The target is a putative pterin-4-alpha-carbinolamine dehydratase, and the binder is a 122-residue nanobody.

Target sequence: MKLSEENCRPIEKGERPLSGSEVQELSREVPGWAQRNAAIEREFSFKDFSEAMEFVNTVAGLAASEDHHPDISIMYNKVGLRLETHKIGGLSRNDFILAAKIDEMKAH

Starting nanobody: DVQLVESGGGLVQPGGSLRLSCAASGFTESTPAMGWFRQAPGKEREFIGAISVSGGWKWYAYSEKGRFTISRDNSKNTLYLQMNSLRPEDTAVYYCAAIEYDVERGKIYTYWGQGTLVTVSS

Here is the predicted structure of the unmutated complex.
């Protein structure tokens, strides 16, 4: 099953972050996202602010439905997304599931 | 003021169909993403499906694939949920949700309607 077809799950207390090898494997499914410390990040560019905000609101809808939220940075026509799982101090599969859904959403 | 008003709930027999509507108003800066949630007695509110701002992208809870269809008409600011092959376990209050990013506050807001009751029973 593709990452984009999975659903985020609640993260349990004491669960460990993904290992470096797990991150490497999952990153192949989301090649546009770069690892930065304990997070993955991607910047998206749009024609204008209006298109950027439509994307942002759709990402917000997706985040709400999955109960997993990116940090969102908006610079006029550019949107930066940062995903991490603070509860475990690192990356979880949820971060990659949401990244994959965002990538698939943008392609449409 | 943001307002979401659901309609179309009611009593329906098992195997039946029902179409819910949600009229949205009061959004000033941007068009929200929209979705449907439901809450059965004694259970947590659960996600059903959502649709992108443009209407070009839809996503559903895994368990609801194939029976429910979400759509929106942005010219009327209205969200729809077509429910087919209804079962007694679909009995719940169905909520319309509008989701947007509040740029000034830097956070995601979810706005909820009052809900419309769907009862699936003989």
């Amino acid at each position: 099953m593709k990452l984009s077809e999975e659903n985020c799950r609640p993260i349990e207390k004491g669960e460990r972050p993904l290992s470096g090898s797990e991150v490497q494997e999952l990153s192949r499914e989301v090649p546009g996202w770069a690892q930065r410390n304990a997070a993955i990040e991607r910047e998206f560019s749009f024609k204008d602010f209006s298109e950027a905000m439509e994307f942002v609101n759709t990402v917000a809808g997706l985040a709400a439905s999955e109960d997993h939220h990116p940090d969102i940075s908006i610079m006029y026509n550019k949107v930066g997304l940062r995903l991490e799982t603070h509860k475990i101090g690192g990356l979880s599969r949820n971060d990659f599931i949401l990244a994959a859904k965002i990538d698939e959403m943008k392609a449409h | 003021d943001v307002q979401l008003v659901e309609s179309g709930g009611g009593l329906v027999q098992p195997g039946g169909s029902l179409r819910l509507s949600c009229a949205a108003s009061g959004f000033t800066e941007s068009t929200p993403a929209m979705g449907w949630f439901r809450q059965a007695p004694g259970k947590e509110r659960e996600f059903i499906g959502a649709i992108s701002v443009s209407g070009g992208w839809k996503w559903y809870a895994y368990s609801e694939k194939g029976r429910f269809t979400i759509s929106r008409d942005n010219s009327k600011n209205t969200l729809y949920l077509q429910m087919n092959s209804l079962r007694p376990e679909d009995t719940a209050v169905y909520y319309c949700a509008a989701i947007e990013y509040d740029v000034e506050r830097g956070k995601i807001y979810t706005y909820w309607g009052q809900g419309t009751l769907v009862t699936v029973s003989s």

The site centered on a target helix presenting M53 through S65, flanked by I72 and I74 on a strand and by M105 on another helix. Numbering is sequential along each chain and follows no antibody scheme. Every structure and binding outcome here was computed, and none was measured.

The first step was G56K/V103I. In CDR2, G56 had no lasting contact, while V103 in CDR3 lay against target M53. As a result of the pair, predicted affinity rose, and both swaps were kept. K56 formed a salt bridge with target E51, and I103 reached target F49, M53 and I74. Either the charge pairing or the wider hydrophobic coverage could have been responsible.

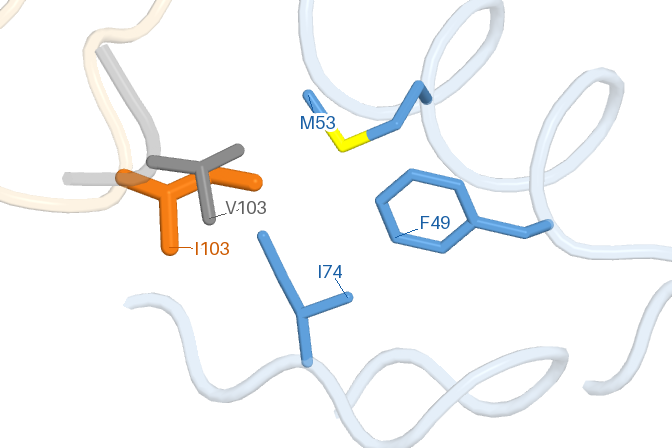
V103I beside target F49, M53 and I74, with the old side chain gray, the new one orange and target residues blue. Dashes in these pictures mark polar contacts in a single prediction; a bond that most other predictions lack is treated as absent in the text.

On that background came V53P/W57L/I99Y/E100A. V53 had touched target E54, and W57 had spread over target F46, E54, F55, M105 and K106. I99 had covered target A60 and G61, and E100 had grazed target N57. Modelled affinity improved on the best design so far, and all four were carried forward. P53 added target T58, Y99 added target A64, L57 kept only target M105, and A100 remained marginal. Binder S30 also gained a hydrogen bond to target N57. Proline may have stiffened CDR2, though no single swap could be credited.

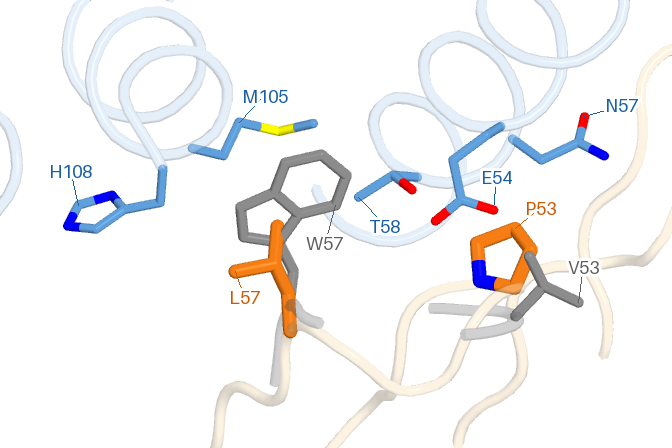
W57L and V53P near target E54, N57, T58, M105 and H108, with the old binder laid onto the new pose.

Next was T31I/W59L/A100S/I108P. The T31 backbone had hydrogen-bonded to target N57, which A100 brushed, and I108 had rested on target A60 and I72. W59 had covered target T58, G61 and L62 and hydrogen-bonded to S65. These swaps left a far weaker predicted binder and were dropped. No reliable pose emerged. Leucine may have been too small to replace the indole, or proline may have distorted CDR3.

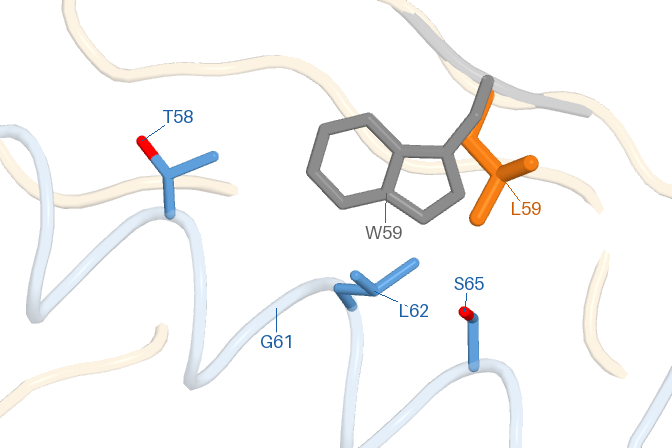
W59L against target T58, G61, L62 and S65, with the variant laid onto the earlier design's pose.

T31Y/I103L changed T31, with its backbone bond to target N57, and I103, which now sat on target F49. The computed consequence for complex formation was a loss, so neither stayed. Y31 preserved the bond and L103 touched target F49 and M53, while binder S30 lost M53. Those contacts did not clearly explain the decline.

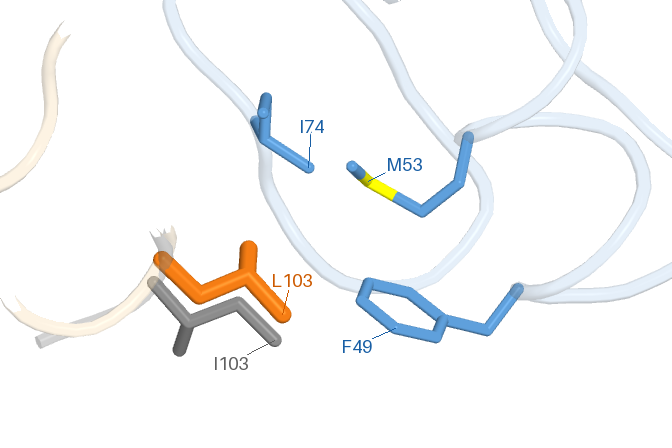
I103L beside target F49, M53 and I74.

W59D/I108V replaced the tryptophan spanning target T58 to S65 and the isoleucine on target A60 and I72. The pair greatly hindered predicted binding and was discarded. The nanobody could not be placed with confidence, plausibly because a short, charged aspartate is a poor cover for the nonpolar surface around target G61 and L62.

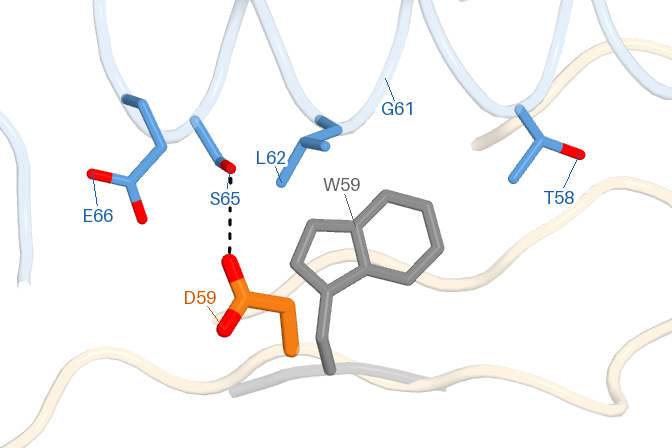
W59D with target T58, G61, L62, S65 and E66.

S54H/Y109Q followed. S54 had hydrogen-bonded to target E54 through both backbone and side chain, whereas Y109 had no stable partner. Predicted affinity was gained, making this the best design so far. H54 packed against target E54, Q109 stayed free of the target, and W59 traded its hydrogen bond with target S65 for packing. The imidazole may have covered the glutamate better, but the contacts offered no clear reason for the gain.

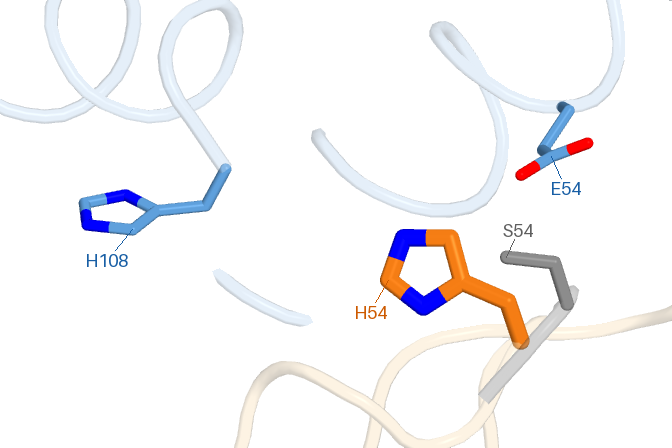
S54H near target E54 and H108.

The next step was P32Y/A33V/P53T/A100T. P32, A33 and A100 had only skimmed target N57, with A33 also near target G61, while P53 had nestled against target E54, N57 and T58. Modelled affinity declined steeply, and the set was rejected. The pose shifted: V33 pressed on target G61, T53 scarcely reached target E54, Y32 had no steady contact, and S30 lost target M53 and N57. Added bulk near the helix may have displaced the nanobody.

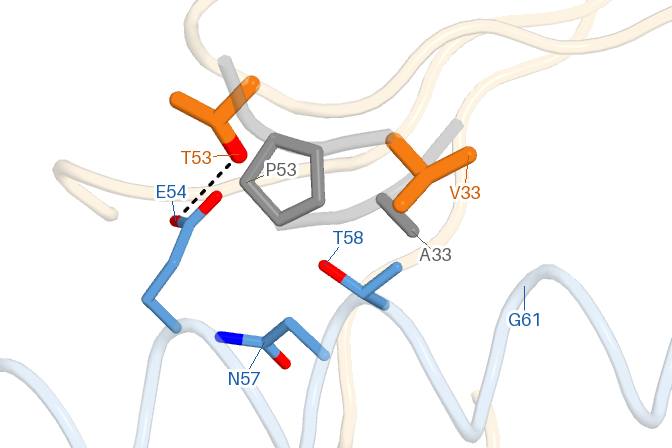
P53T and A33V along target E54, N57, T58 and G61.

In T31I/W59V, the threonine had supplied a backbone bond to target N57, and the tryptophan had lain across target T58, G61, L62 and S65. Swapping them gave a binder expected to be much weaker, and it was set aside. There was no trustworthy pose. Glycine leaves a shallow hollow on a helix, which a flat ring probably filled better than valine could.

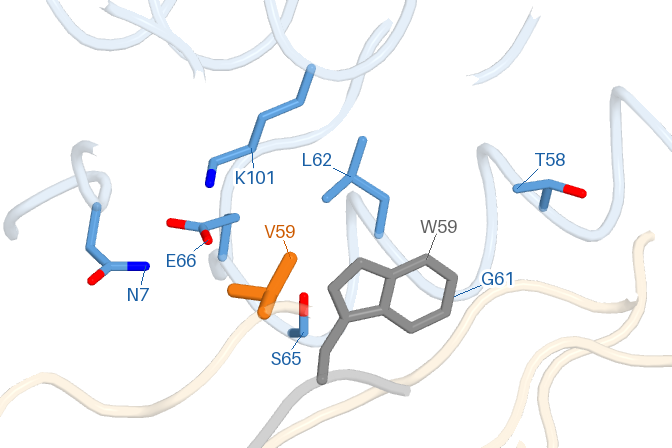
W59V with target N7, T58, G61, L62, S65, E66 and K101.

P53S/A100Q altered the proline on target E54, N57 and T58 and the alanine at the edge of target N57. The prediction for complex formation was a large loss, and neither was retained. Yet S53 hydrogen-bonded to target E54 and T58, and Q100 packed against target N57. The new bonds perhaps failed to repay the cost of desolvation and a looser loop.

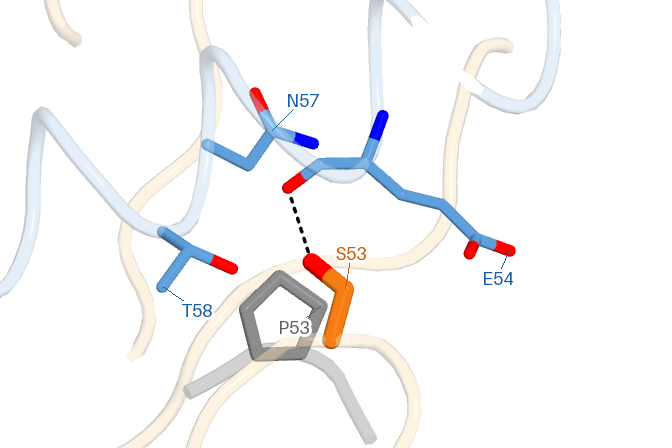
P53S beside target E54, N57 and T58.

A33V/A100G exchanged two alanines that lightly touched target N57, with A33 also brushing target G61. It severely hindered modelled binding and was dropped. No dependable pose remained to explain why, though valine might have crowded the helix and glycine might have loosened CDR3.

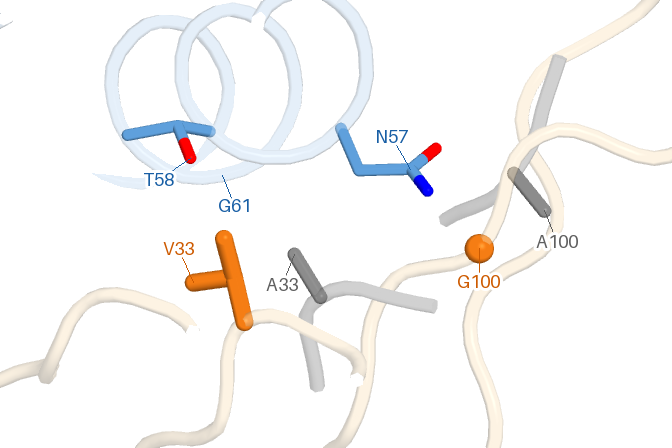
A33V and A100G near target N57, T58 and G61.

Then came S52T/I103L, where S52 had just reached target T58 and I103 had leaned on target F49. Predicted affinity fell, and the swaps were not kept. Both new residues held the same contacts, but P53 lost target N57 and W59 lost target T58. This second decline with leucine hinted that isoleucine's branching suited binder position 103, without isolating it.

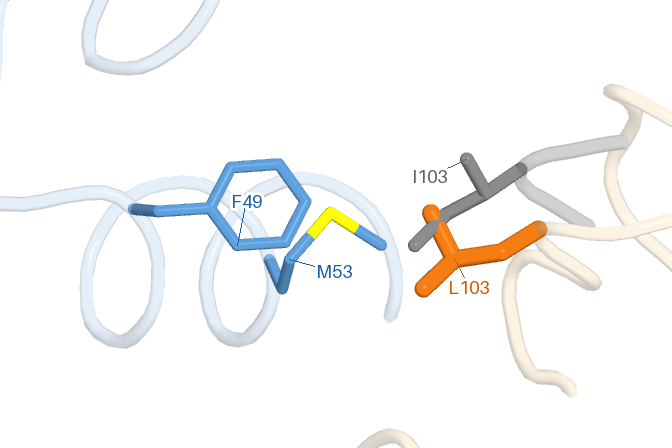
I103L against target F49 and M53.

The following step combined P53L/Y101T/I103W/I108L. Y101 had lain on target M53, V56 and I74, its backbone bonded to target N57. P53 had met target E54, N57 and T58, I103 target F49, and I108 target V56 and A60. Computed affinity fell far below the best design so far, which stood. With no credible pose, the cause was uncertain, but a threonine at 101 would probably leave much of that hydrophobic patch uncovered.

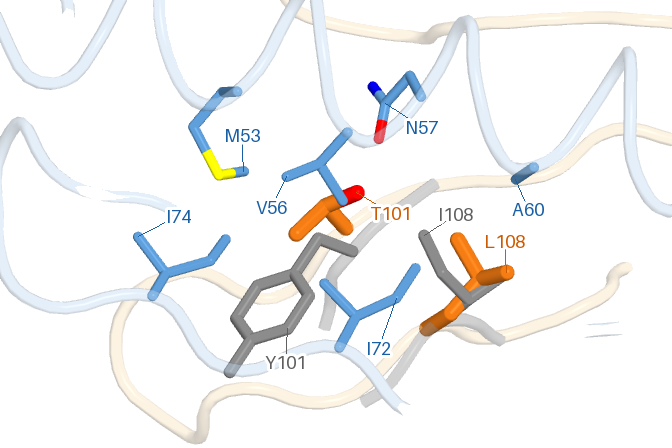
Y101T and I108L with target M53, V56, N57, A60, I72 and I74, the variant laid onto the earlier design's pose.

A33V/P53T/Y99I/A100V involved both alanines bordering target N57, the proline on target E54, N57 and T58, and Y99 on target A64. The result was a far weaker predicted binder, which was discarded. V33 met target G61 and I99 covered target A60, G61 and A64, while T53 and V100 made only glancing contacts. Both S30 and T31 lost their hydrogen bonds to target N57, which may have outweighed the added packing.

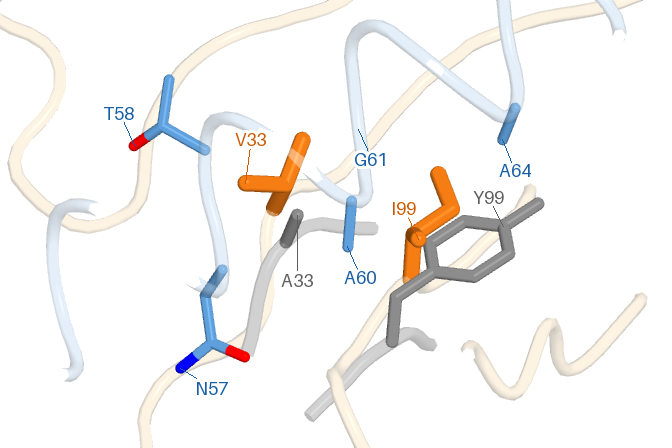
Y99I and A33V along target N57, T58, A60, G61 and A64.

W59Q/Y101F changed two aromatics, W59 over target T58, G61, L62 and S65, and Y101 over target M53, V56 and I74. Modelled complex formation suffered a large loss, and neither swap stayed. No pose was convincing. Losing the indole seemed the likelier cause, given the other W59 variants, although the tyrosine hydroxyl might also have mattered.

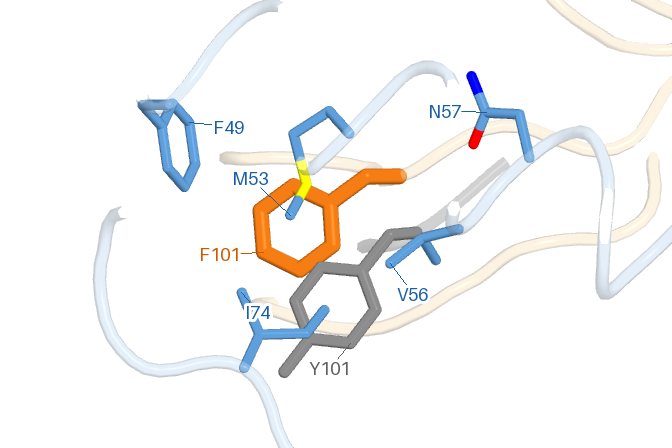
Y101F among target F49, M53, V56, N57 and I74.

In A33V/I103L, the alanine had grazed target N57 and G61, and the isoleucine had sat on target F49. The pair strongly hindered predicted binding and was rejected. V33 pressed on target N57 and T58, P53 lost those same residues, and L103 hardly reached target F49. As with the other valine variants, this suggested little spare room at binder position 33.

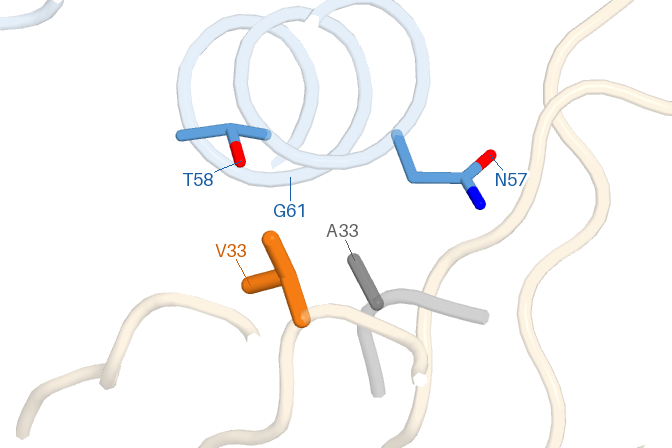
A33V beside target N57, T58 and G61.

L57S/I108M replaced the leucine on target M105 and the isoleucine on target V56 and A60. Predicted affinity dropped, and the best design so far stayed unchanged. M108 kept its partners and added target I72, but S57 had no lasting contact. Giving up the hydrophobic contact with target M105 probably cost more than methionine returned.

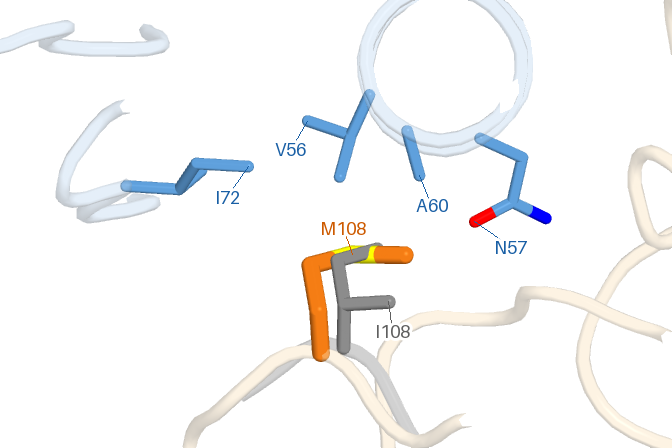
I108M with target V56, N57, A60 and I72.

The best design overall carried V53P/S54H/G56K/W57L/I99Y/E100A/V103I/Y109Q. It ranked far above the start in predicted binding, with a confidently modelled interface.

Final nanobody: DVQLVESGGGLVQPGGSLRLSCAASGFTESTPAMGWFRQAPGKEREFIGAISPHGKLKWYAYSEKGRFTISRDNSKNTLYLQMNSLRPEDTAVYYCAAYAYDIERGKIQTYWGQGTLVTVSS

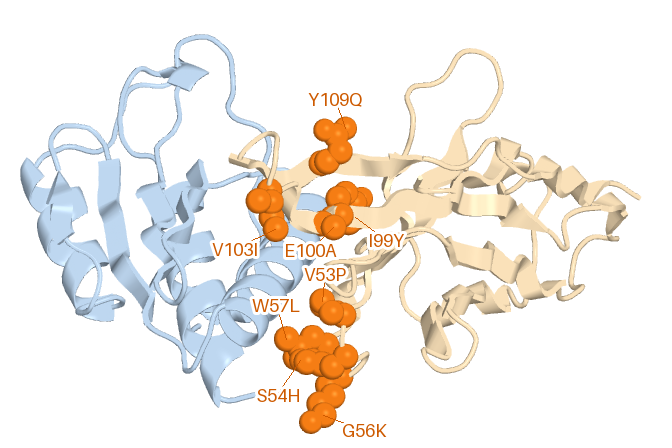
The whole final complex, with the target pale blue, the binder pale orange and side chains that differ from the start as orange spheres.

Taken together, the predictions favored two aromatic anchors on the binder: W59 over target T58, G61, L62 and S65, and Y101 over target M53, V56 and I74. Target N57 was held by hydrogen bonds from binder S30 and the backbones of T31 and Y101. Around this core they favored nonpolar side chains, with P53 on the helix, L57 on target M105, I103 on target F49 and I108 on target V56 and A60. H54, K56 and Y99 belonged to improving sets, though no swap was tested alone.

The predictions disfavored variants that put a smaller residue at binder position 59, replaced Y101 or P53, made 57 polar, or used leucine at 103. They favored alanine at 33 and 100, close to the target helix, where every set that replaced either one fared far worse, even when it added contacts.